Designing a minibinder against a horseshoe crab HTATIP2-like oxidoreductase

The target was the oxidoreductase HTATIP2-like isoform X3 from Limulus polyphemus, possibly just one domain of it. Its binding site combined an exposed strand edge with a largely hydrophobic surface between sheet and helix. All structures and binding changes described here are a computational model's predictions, not experimental observations.

Target sequence: MAMEATDKPPCSVFILGASGEVGQELLKAVSAEDKFSEIVLIGRRKIEEEPFTKYEQRIVDFEKIEDYGSAFQDLEIGFCCLGTTKGKAGADGFFKVDHDYVVNSAKVAKQHGCKHFIFVSSSGANHKSKILYHKTKGLAEEDLKEIGFDRLSVFRPGWLMERPVERLW

Starting binder, 87 residues: MTIRIILTFRDSDGSVLVRFGDRLVRLDADGRPVPVPDDPDDPDADFRAELAALRSGEDPDLTIEVLATFAAFLAVLKAYVRSLPPR

Folding the sequences together gives this model.
């Protein structure tokens, strides 16, 4: 059977960190779009699947991520929402997750076909910062730039205190 | 290149008003544009086109700084996902 080529061919996408709060919402958004024909969650543990899922889960050991190239094979768009906290993981554990796992996974993804990498960072990201959180995110951004993706997109969310603003600015 | 998206207003229905360049766009909780009073054009098509154009430049690196509540950031992220090309 021949399929007519369209102006909008299907894409493949992976999500790192799909178990987190941002990752869960991202998974819903990606799943709602018909244009994503292949959706792969790459993570340390299988998450509970929702009804009518159209995604696949691939389990990796982030400490040995270079051995898991096949998990990333030919997935052209990748979202990275990996993160933990200093309180949950300690300072060294935080850096390991928010920098080492991010950068090393991105390198493997690049080697195996990822063309567009999208990283959720933070508005304070600065590799020269004295604040661990901002420094860690900033170093990850700098190292991601050096990998040489066809396209790197970085989101830096900054949480404003929620206030009812009654008029347009 | 770095662009900034700033939350200007959050409605009680969960929608957010977002400043994007010279445009003011209201997004529902799913990141879909809703009519803005006095907007004569279809903002959905224009907004998606503007997000896509950010990726068509020669600079492969794009930083999007979002100064917003968590809910507004998610609406923007969902709109960004919808703006991604099929290829």
């Amino acid at each position: 059977m021949a399929m007519e080529a369209t102006d909008k061919p299907p894409c493949s996408v992976f999500i790192l960190g799909a178990s987190g709060e941002v990752g869960q919402e991202l998974l819903k958004a990606v799943s709602a779009e018909d244009k994503f024909s292949e959706i792969v969650l790459i993570g340390r543990r299988k998450i509970e699947e929702e009804p009518f899922t159209k995604y696949e889960q691939r389990i990796v050991d982030f400490e040995k991520i270079e051995d898991y190239g096949s998990a990333f094979q030919d997935l052209e768009i990748g979202f990275c929402c990996l993160g933990t906290t200093k309180g949950k993981a300690g300072a060294d554990g935080f850096f390991k997750v928010d920098h080492d796992y991010v950068v090393n996974s991105a390198k493997v993804a690049k080697q195996h076909g990822c063309k567009h990498f999208i990283f959720v960072s933070s508005s304070g990201a600065n590799h020269k910062s004295k604040i661990l959180y901002h420094k860690t995110k900033g170093l990850a951004e700098e190292d991601l730039k050096e990998i040489g993706f066809d396209r790197l997109s970085v989101f830096r969310p900054g949480w404003l205190m929620e206030r009812p603003v009654e008029r347009l600015w | 290149m770095t662009i900034r998206i700033i939350l200007t207003f959050r409605d009680s229905d969960g929608s957010v008003l977002v400043r994007f360049g010279d445009r003011l766009v209201r997004l529902d909780a799913d990141g879909r544009p809703v009519p803005v009073p006095d907007d004569p054009d279809d903002p959905d098509a224009d907004f998606r086109a503007e997000l896509a154009a950010l990726r068509s430049g020669e600079d492969p690196d794009l930083t999007i700084e979002v100064l917003a509540t968590f809910a507004a950031f998610l609406a923007v992220l969902k709109a960004y996902v919808r703006s991604l090309p099929p290829r």

The binder's fourth strand made backbone hydrogen bonds along the target's Leu152 to Gly158, and its second helix lay across the hydrophobic surface. Each variant carried one substitution in the working design, meaning the best design up to that point.

1. With Glu50 changed to Phe, the binder was predicted to bind more tightly. This position in the binder's first helix made no steady target contact with either side chain, and elsewhere the binder's Lys78 stopped packing on the target's Ala29. The contacts did not explain the gain, though an effect on the binder's own fold was possible. Phe50 was carried forward.

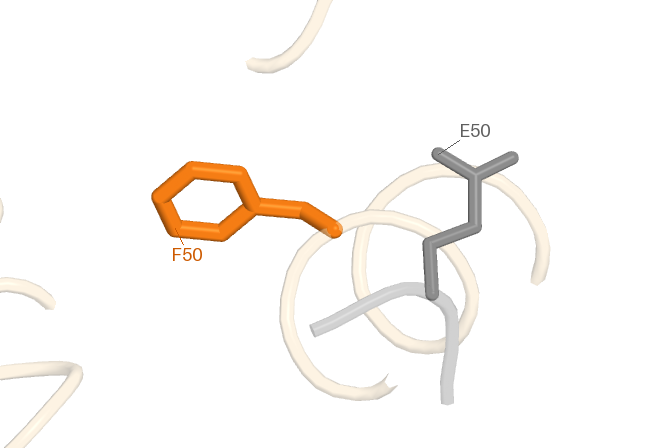
Glu50 to Phe, with the old binder laid onto the new pose, the old side chain gray and the new one orange; target residues, blue in these close-ups, are too distant to be drawn here. In every panel, a dashed line is a polar contact in that particular model; the text follows the consensus of the predictions, so the two can differ.

2. Val81 to Trp, set against the working design, was at a large disadvantage in predicted binding. Valine, in the second helix, had nestled among the target's Ala29, Val30, Phe36 and Phe79. The variant could not be placed on the target with confidence, so its contacts were unknown. Most likely the bulky indole did not fit the pocket. Val81 stayed.

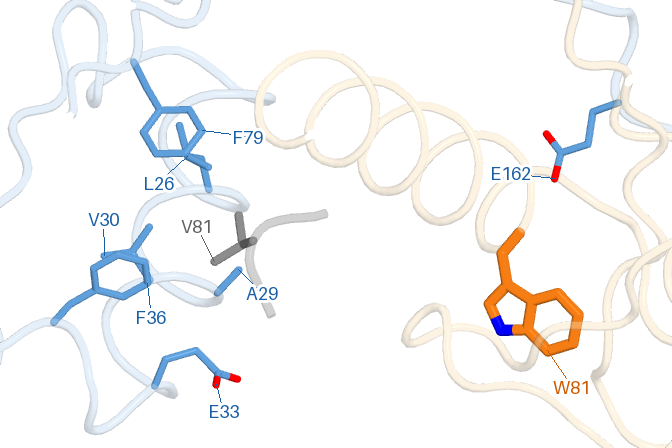
Val81 to Trp, with the variant laid onto the earlier design's pose, beside the target's Ala29, Val30, Phe36 and Phe79.

3. When Phe73 to Gln was introduced, predicted binding declined sharply. From the second helix, the phenyl ring had touched the target's Val22, Phe155, Pro157 and Trp159. Glutamine retained only Pro157 and added a hydrogen bond to the backbone of the target's Gly158. That bond was apparently poor compensation for removing a ring from such nonpolar surroundings, and Phe73 was kept.

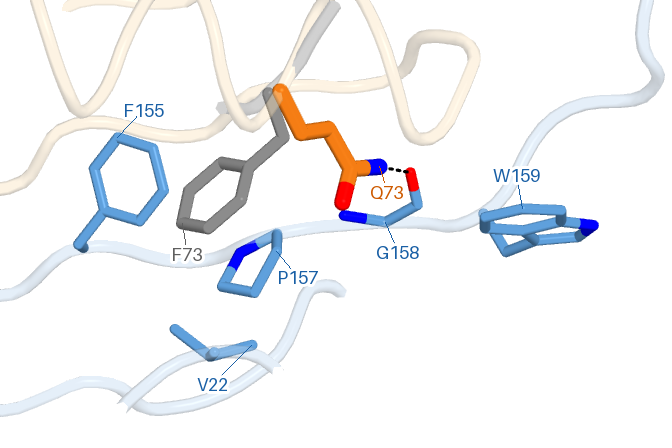
Phe73 to Gln, with the target's Val22, Phe155, Pro157, Gly158 and Trp159.

4. If Thr69 to Asp were made, the model suggested, binding would be greatly improved. Threonine, in the loop just before the second helix, had packed against the target's Glu162, whereas aspartate only grazed the target's Trp159. These contacts did not account for so large a gain. Aspartate often stabilizes the start of a helix, but so does threonine, which left that explanation speculative. Asp69 joined Phe50 in the working design.

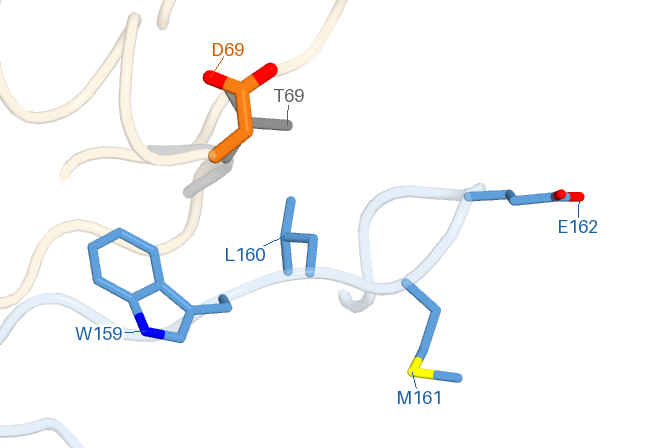
Thr69 to Asp, near the target's Trp159, Leu160, Met161 and Glu162.

5. For the Val81 to Ile variant, binding was expected to stay about level with the working design. Isoleucine kept valine's pocket contacts, reached the target's Leu26 and made a backbone hydrogen bond to its Lys35. Along the same helix, however, the binder's Phe73 lost the target's Val22, Leu77 lost Leu26, and Lys78 lost its salt bridge to Glu25. The pocket seemed to accept one extra carbon, though not a tryptophan, with gains and losses cancelling. The working design was unchanged.

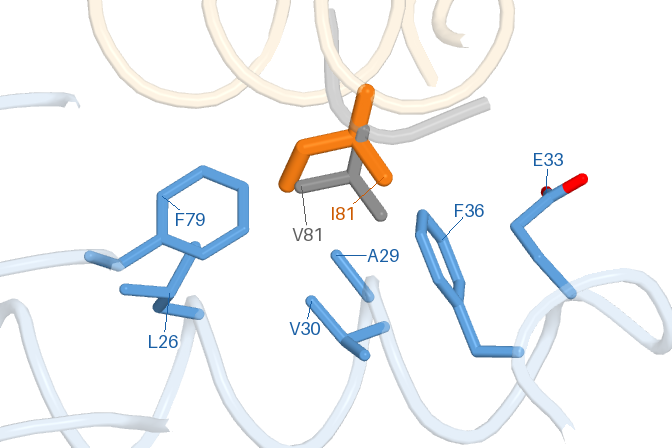
Val81 to Ile, among the target's Leu26, Ala29, Val30, Phe36 and Phe79.

6. With Pro60 changed to Lys, the binder appeared in the model to bind about as tightly. Proline, in the loop before the fourth strand, had made a backbone hydrogen bond with the target's Leu152; lysine merely brushed Asp150, Arg151 and Leu152. The binder's Glu58 took over from Arg55 in bonding to the target's Arg151, suggesting that this margin of the interface could rearrange at little cost. Pro60 remained.

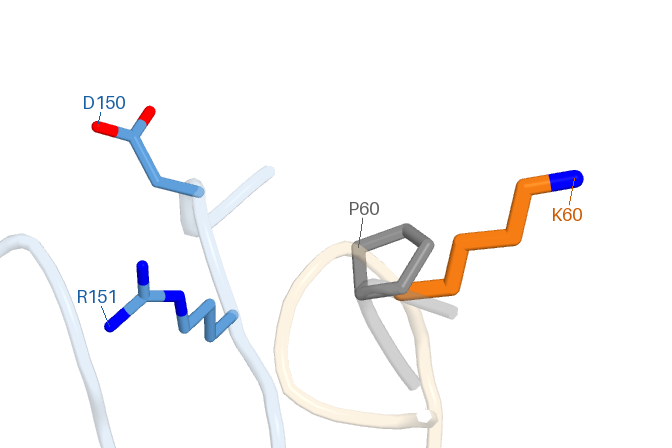
Pro60 to Lys, beside the target's Asp150 and Arg151.

7. Leu67 to Asp against the working design was roughly a tie in predicted binding. Leucine, on the fourth strand, had rested on the target's Leu160, while aspartate found no lasting partner. The binder's Glu65 gained a salt bridge to the target's Arg156. Either the leucine contact was worth little or the new ion pair offset its loss. The substitution was not adopted.

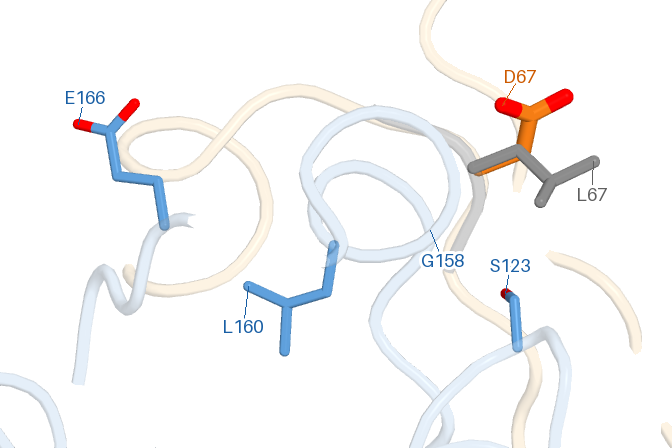
Leu67 to Asp, with the target's Ser123, Gly158, Leu160 and Glu166.

8. When Arg55 to Lys was introduced, computed binding held about steady. Both residues, in the first helix, made a hydrogen bond involving backbone with the target's Arg151. The swap preserved that bond and the positive charge, so arginine's guanidinium group was probably dispensable. Arg55 was left in place.

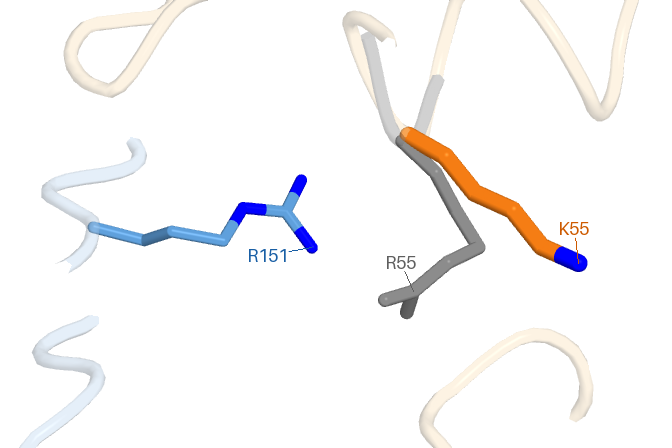
Arg55 to Lys, next to the target's Arg151.

9. If Glu65 to Asn were made, predicted binding would be essentially untouched. Glutamate, on the fourth strand, had hydrogen-bonded to the target's Ser123 and packed against its Arg156. Asparagine kept only the packing, and the binder's Thr63 lost contact with the target's Val154. Neither the negative charge nor the bond to Ser123 therefore seemed essential. Glu65 was retained.

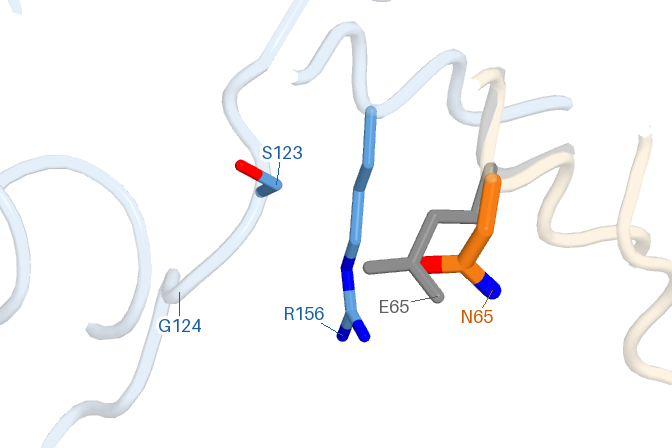
Glu65 to Asn, with the target's Ser123, Gly124 and Arg156.

10. For the Tyr80 to Ile variant, binding was expected to fall far below that of the working design. Tyrosine, in the second helix, had packed on the target's Phe79, Ile118 and Phe155 and hydrogen-bonded to its His116 and Ser153. Isoleucine touched only Phe155, and the salt bridges from the binder's Lys78 and Arg82 to the target's Glu25 and Glu33 also disappeared. The site seemed to suit a long aromatic side chain with a polar tip, although this variant could not separate the ring's contribution from the hydroxyl's. Tyr80 stayed.

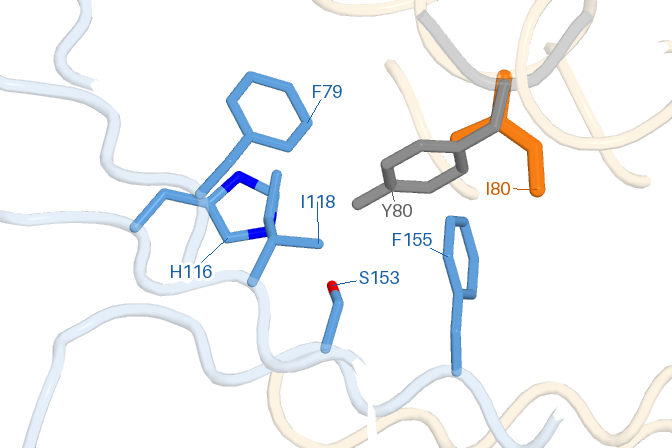
Tyr80 to Ile, among the target's Phe79, His116, Ile118, Ser153 and Phe155.

11. With Glu65 changed to Ala, the binder was predicted to bind less tightly. Alanine lost the bond to the target's Ser123 and scarcely reached its Arg156. Since asparagine had also given up Ser123 without penalty, the lost packing against Arg156 was the likelier cause. The variant was set aside.

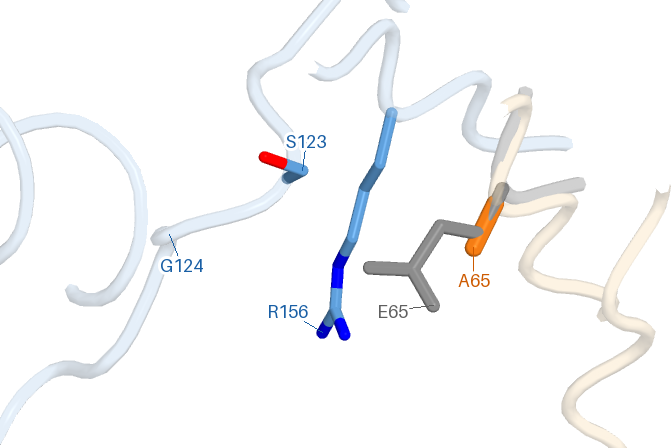
Glu65 to Ala, with the target's Ser123, Gly124 and Arg156.

12. Phe70 to Leu came out about even with the working design in modelled binding. At the start of the second helix, phenylalanine had touched the target's Glu21, Val22 and Trp159. Leucine kept Glu21 and Trp159, while the binder's Leu74 picked up Val22. A smaller hydrophobic side chain apparently sufficed when a neighbor covered the gap. Phe70 remained.

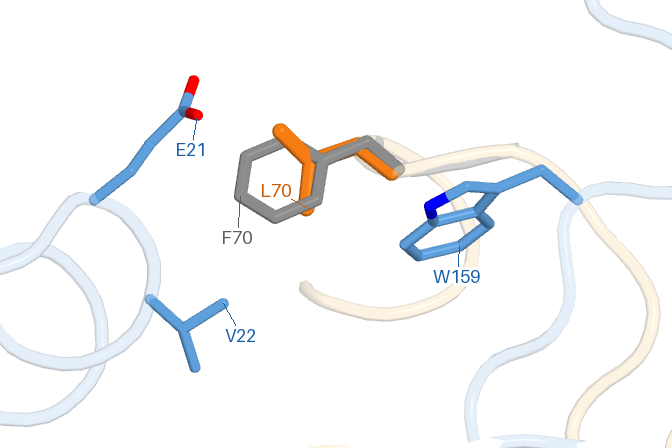
Phe70 to Leu, beside the target's Glu21, Val22 and Trp159.

13. When Glu65 to Phe was introduced, predicted binding declined. The binder shifted on the target, and residue 65 gave up its Ser123 bond and Arg156 packing. Instead it packed on the target's Phe155 and made backbone hydrogen bonds with Val154 and Arg156, the role Ile64 had played. The binder's Pro60 and Leu62 lost their backbone pairing, and Asp61 now bonded to the target's Leu152. The strand appeared to have slipped by one residue, perhaps to bury the new ring, into a less favorable register. Glu65 was kept.

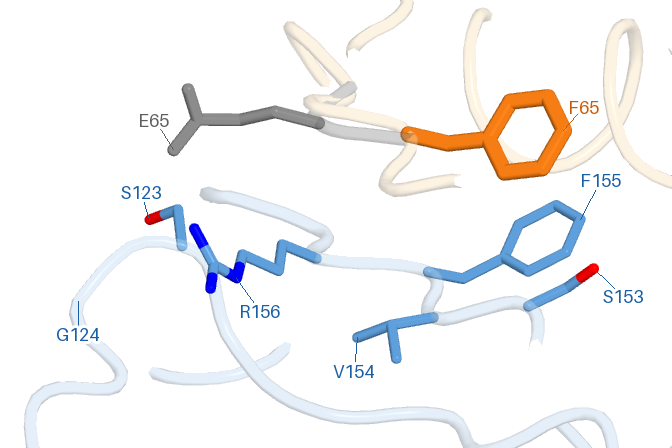
Glu65 to Phe, with the target's Ser123, Val154, Phe155 and Arg156.

14. If Glu65 to Asp were made, computed binding would be much the same. Aspartate lost the target's Ser123 but packed against Arg156 and formed a salt bridge with it; the binder's Thr63 again lost the target's Val154. Glutamate, asparagine and aspartate thus fared alike, suggesting that a polar side chain lying against Arg156 mattered more than its charge. The working design did not change.

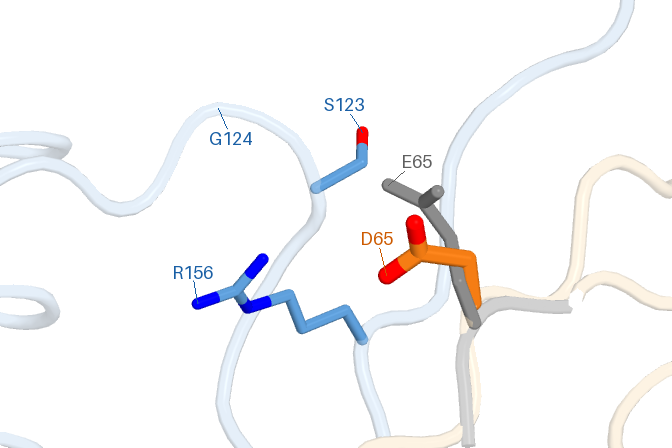
Glu65 to Asp, with the target's Ser123, Gly124 and Arg156.

15. For the Leu67 to Tyr variant, binding was expected to stay roughly level. Tyrosine rested on the target's Leu160 as leucine had. The binder's Glu65 gained a salt bridge to the target's Arg156, while Thr63 lost its contact with Val154. With aliphatic, acidic and aromatic residues performing similarly, position 67 seemed permissive. Leu67 was retained.

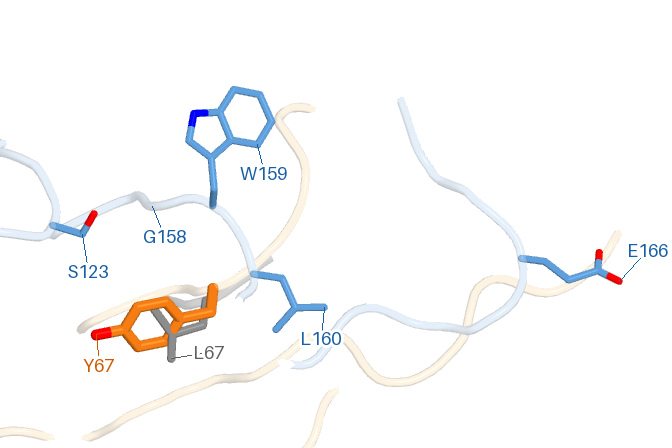
Leu67 to Tyr, near the target's Gly158, Trp159, Leu160 and Glu166.

The best design overall was variant 4, carrying Glu50 to Phe and Thr69 to Asp. It was predicted to bind far better than the starting binder, with a confidently modelled interface.

Final sequence: MTIRIILTFRDSDGSVLVRFGDRLVRLDADGRPVPVPDDPDDPDADFRAFLAALRSGEDPDLTIEVLADFAAFLAVLKAYVRSLPPR

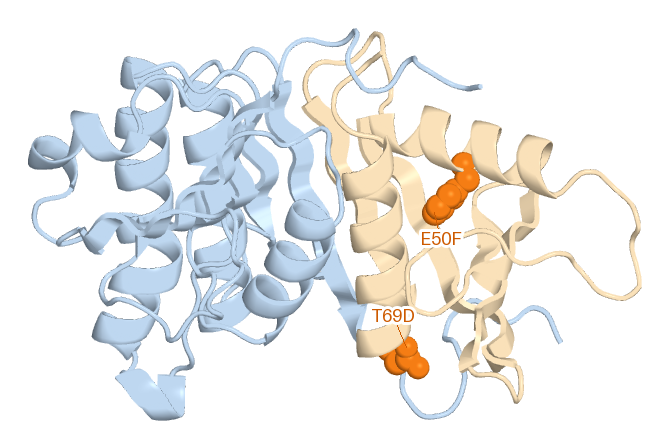
The whole final complex, with the target pale blue, the binder pale orange and the substituted side chains, Phe50 and Asp69, as orange spheres.

Taken together, the predictions favored a binder that paired a strand with the target's Leu152 to Gly158, through the backbone of binder residues 60, 62, 64, 66 and 68, and laid a helix over the adjoining hydrophobic surface. On that helix they favored phenylalanine at 73, against the target's Val22, Phe155, Pro157 and Trp159; tyrosine at 80, reaching the target's His116 and Ser153; and valine or isoleucine at 81. Position 70 accepted phenylalanine or leucine. On the strand, position 65 did best with a polar side chain able to pack against the target's Arg156, while positions 55, 60 and 67 tolerated the substitutions tried. Phe50 and Asp69 were also favored, for reasons their contacts did not reveal. The predictions argued against glutamine at 73, isoleucine at 80, a residue as bulky as tryptophan at 81, and either alanine or phenylalanine at 65.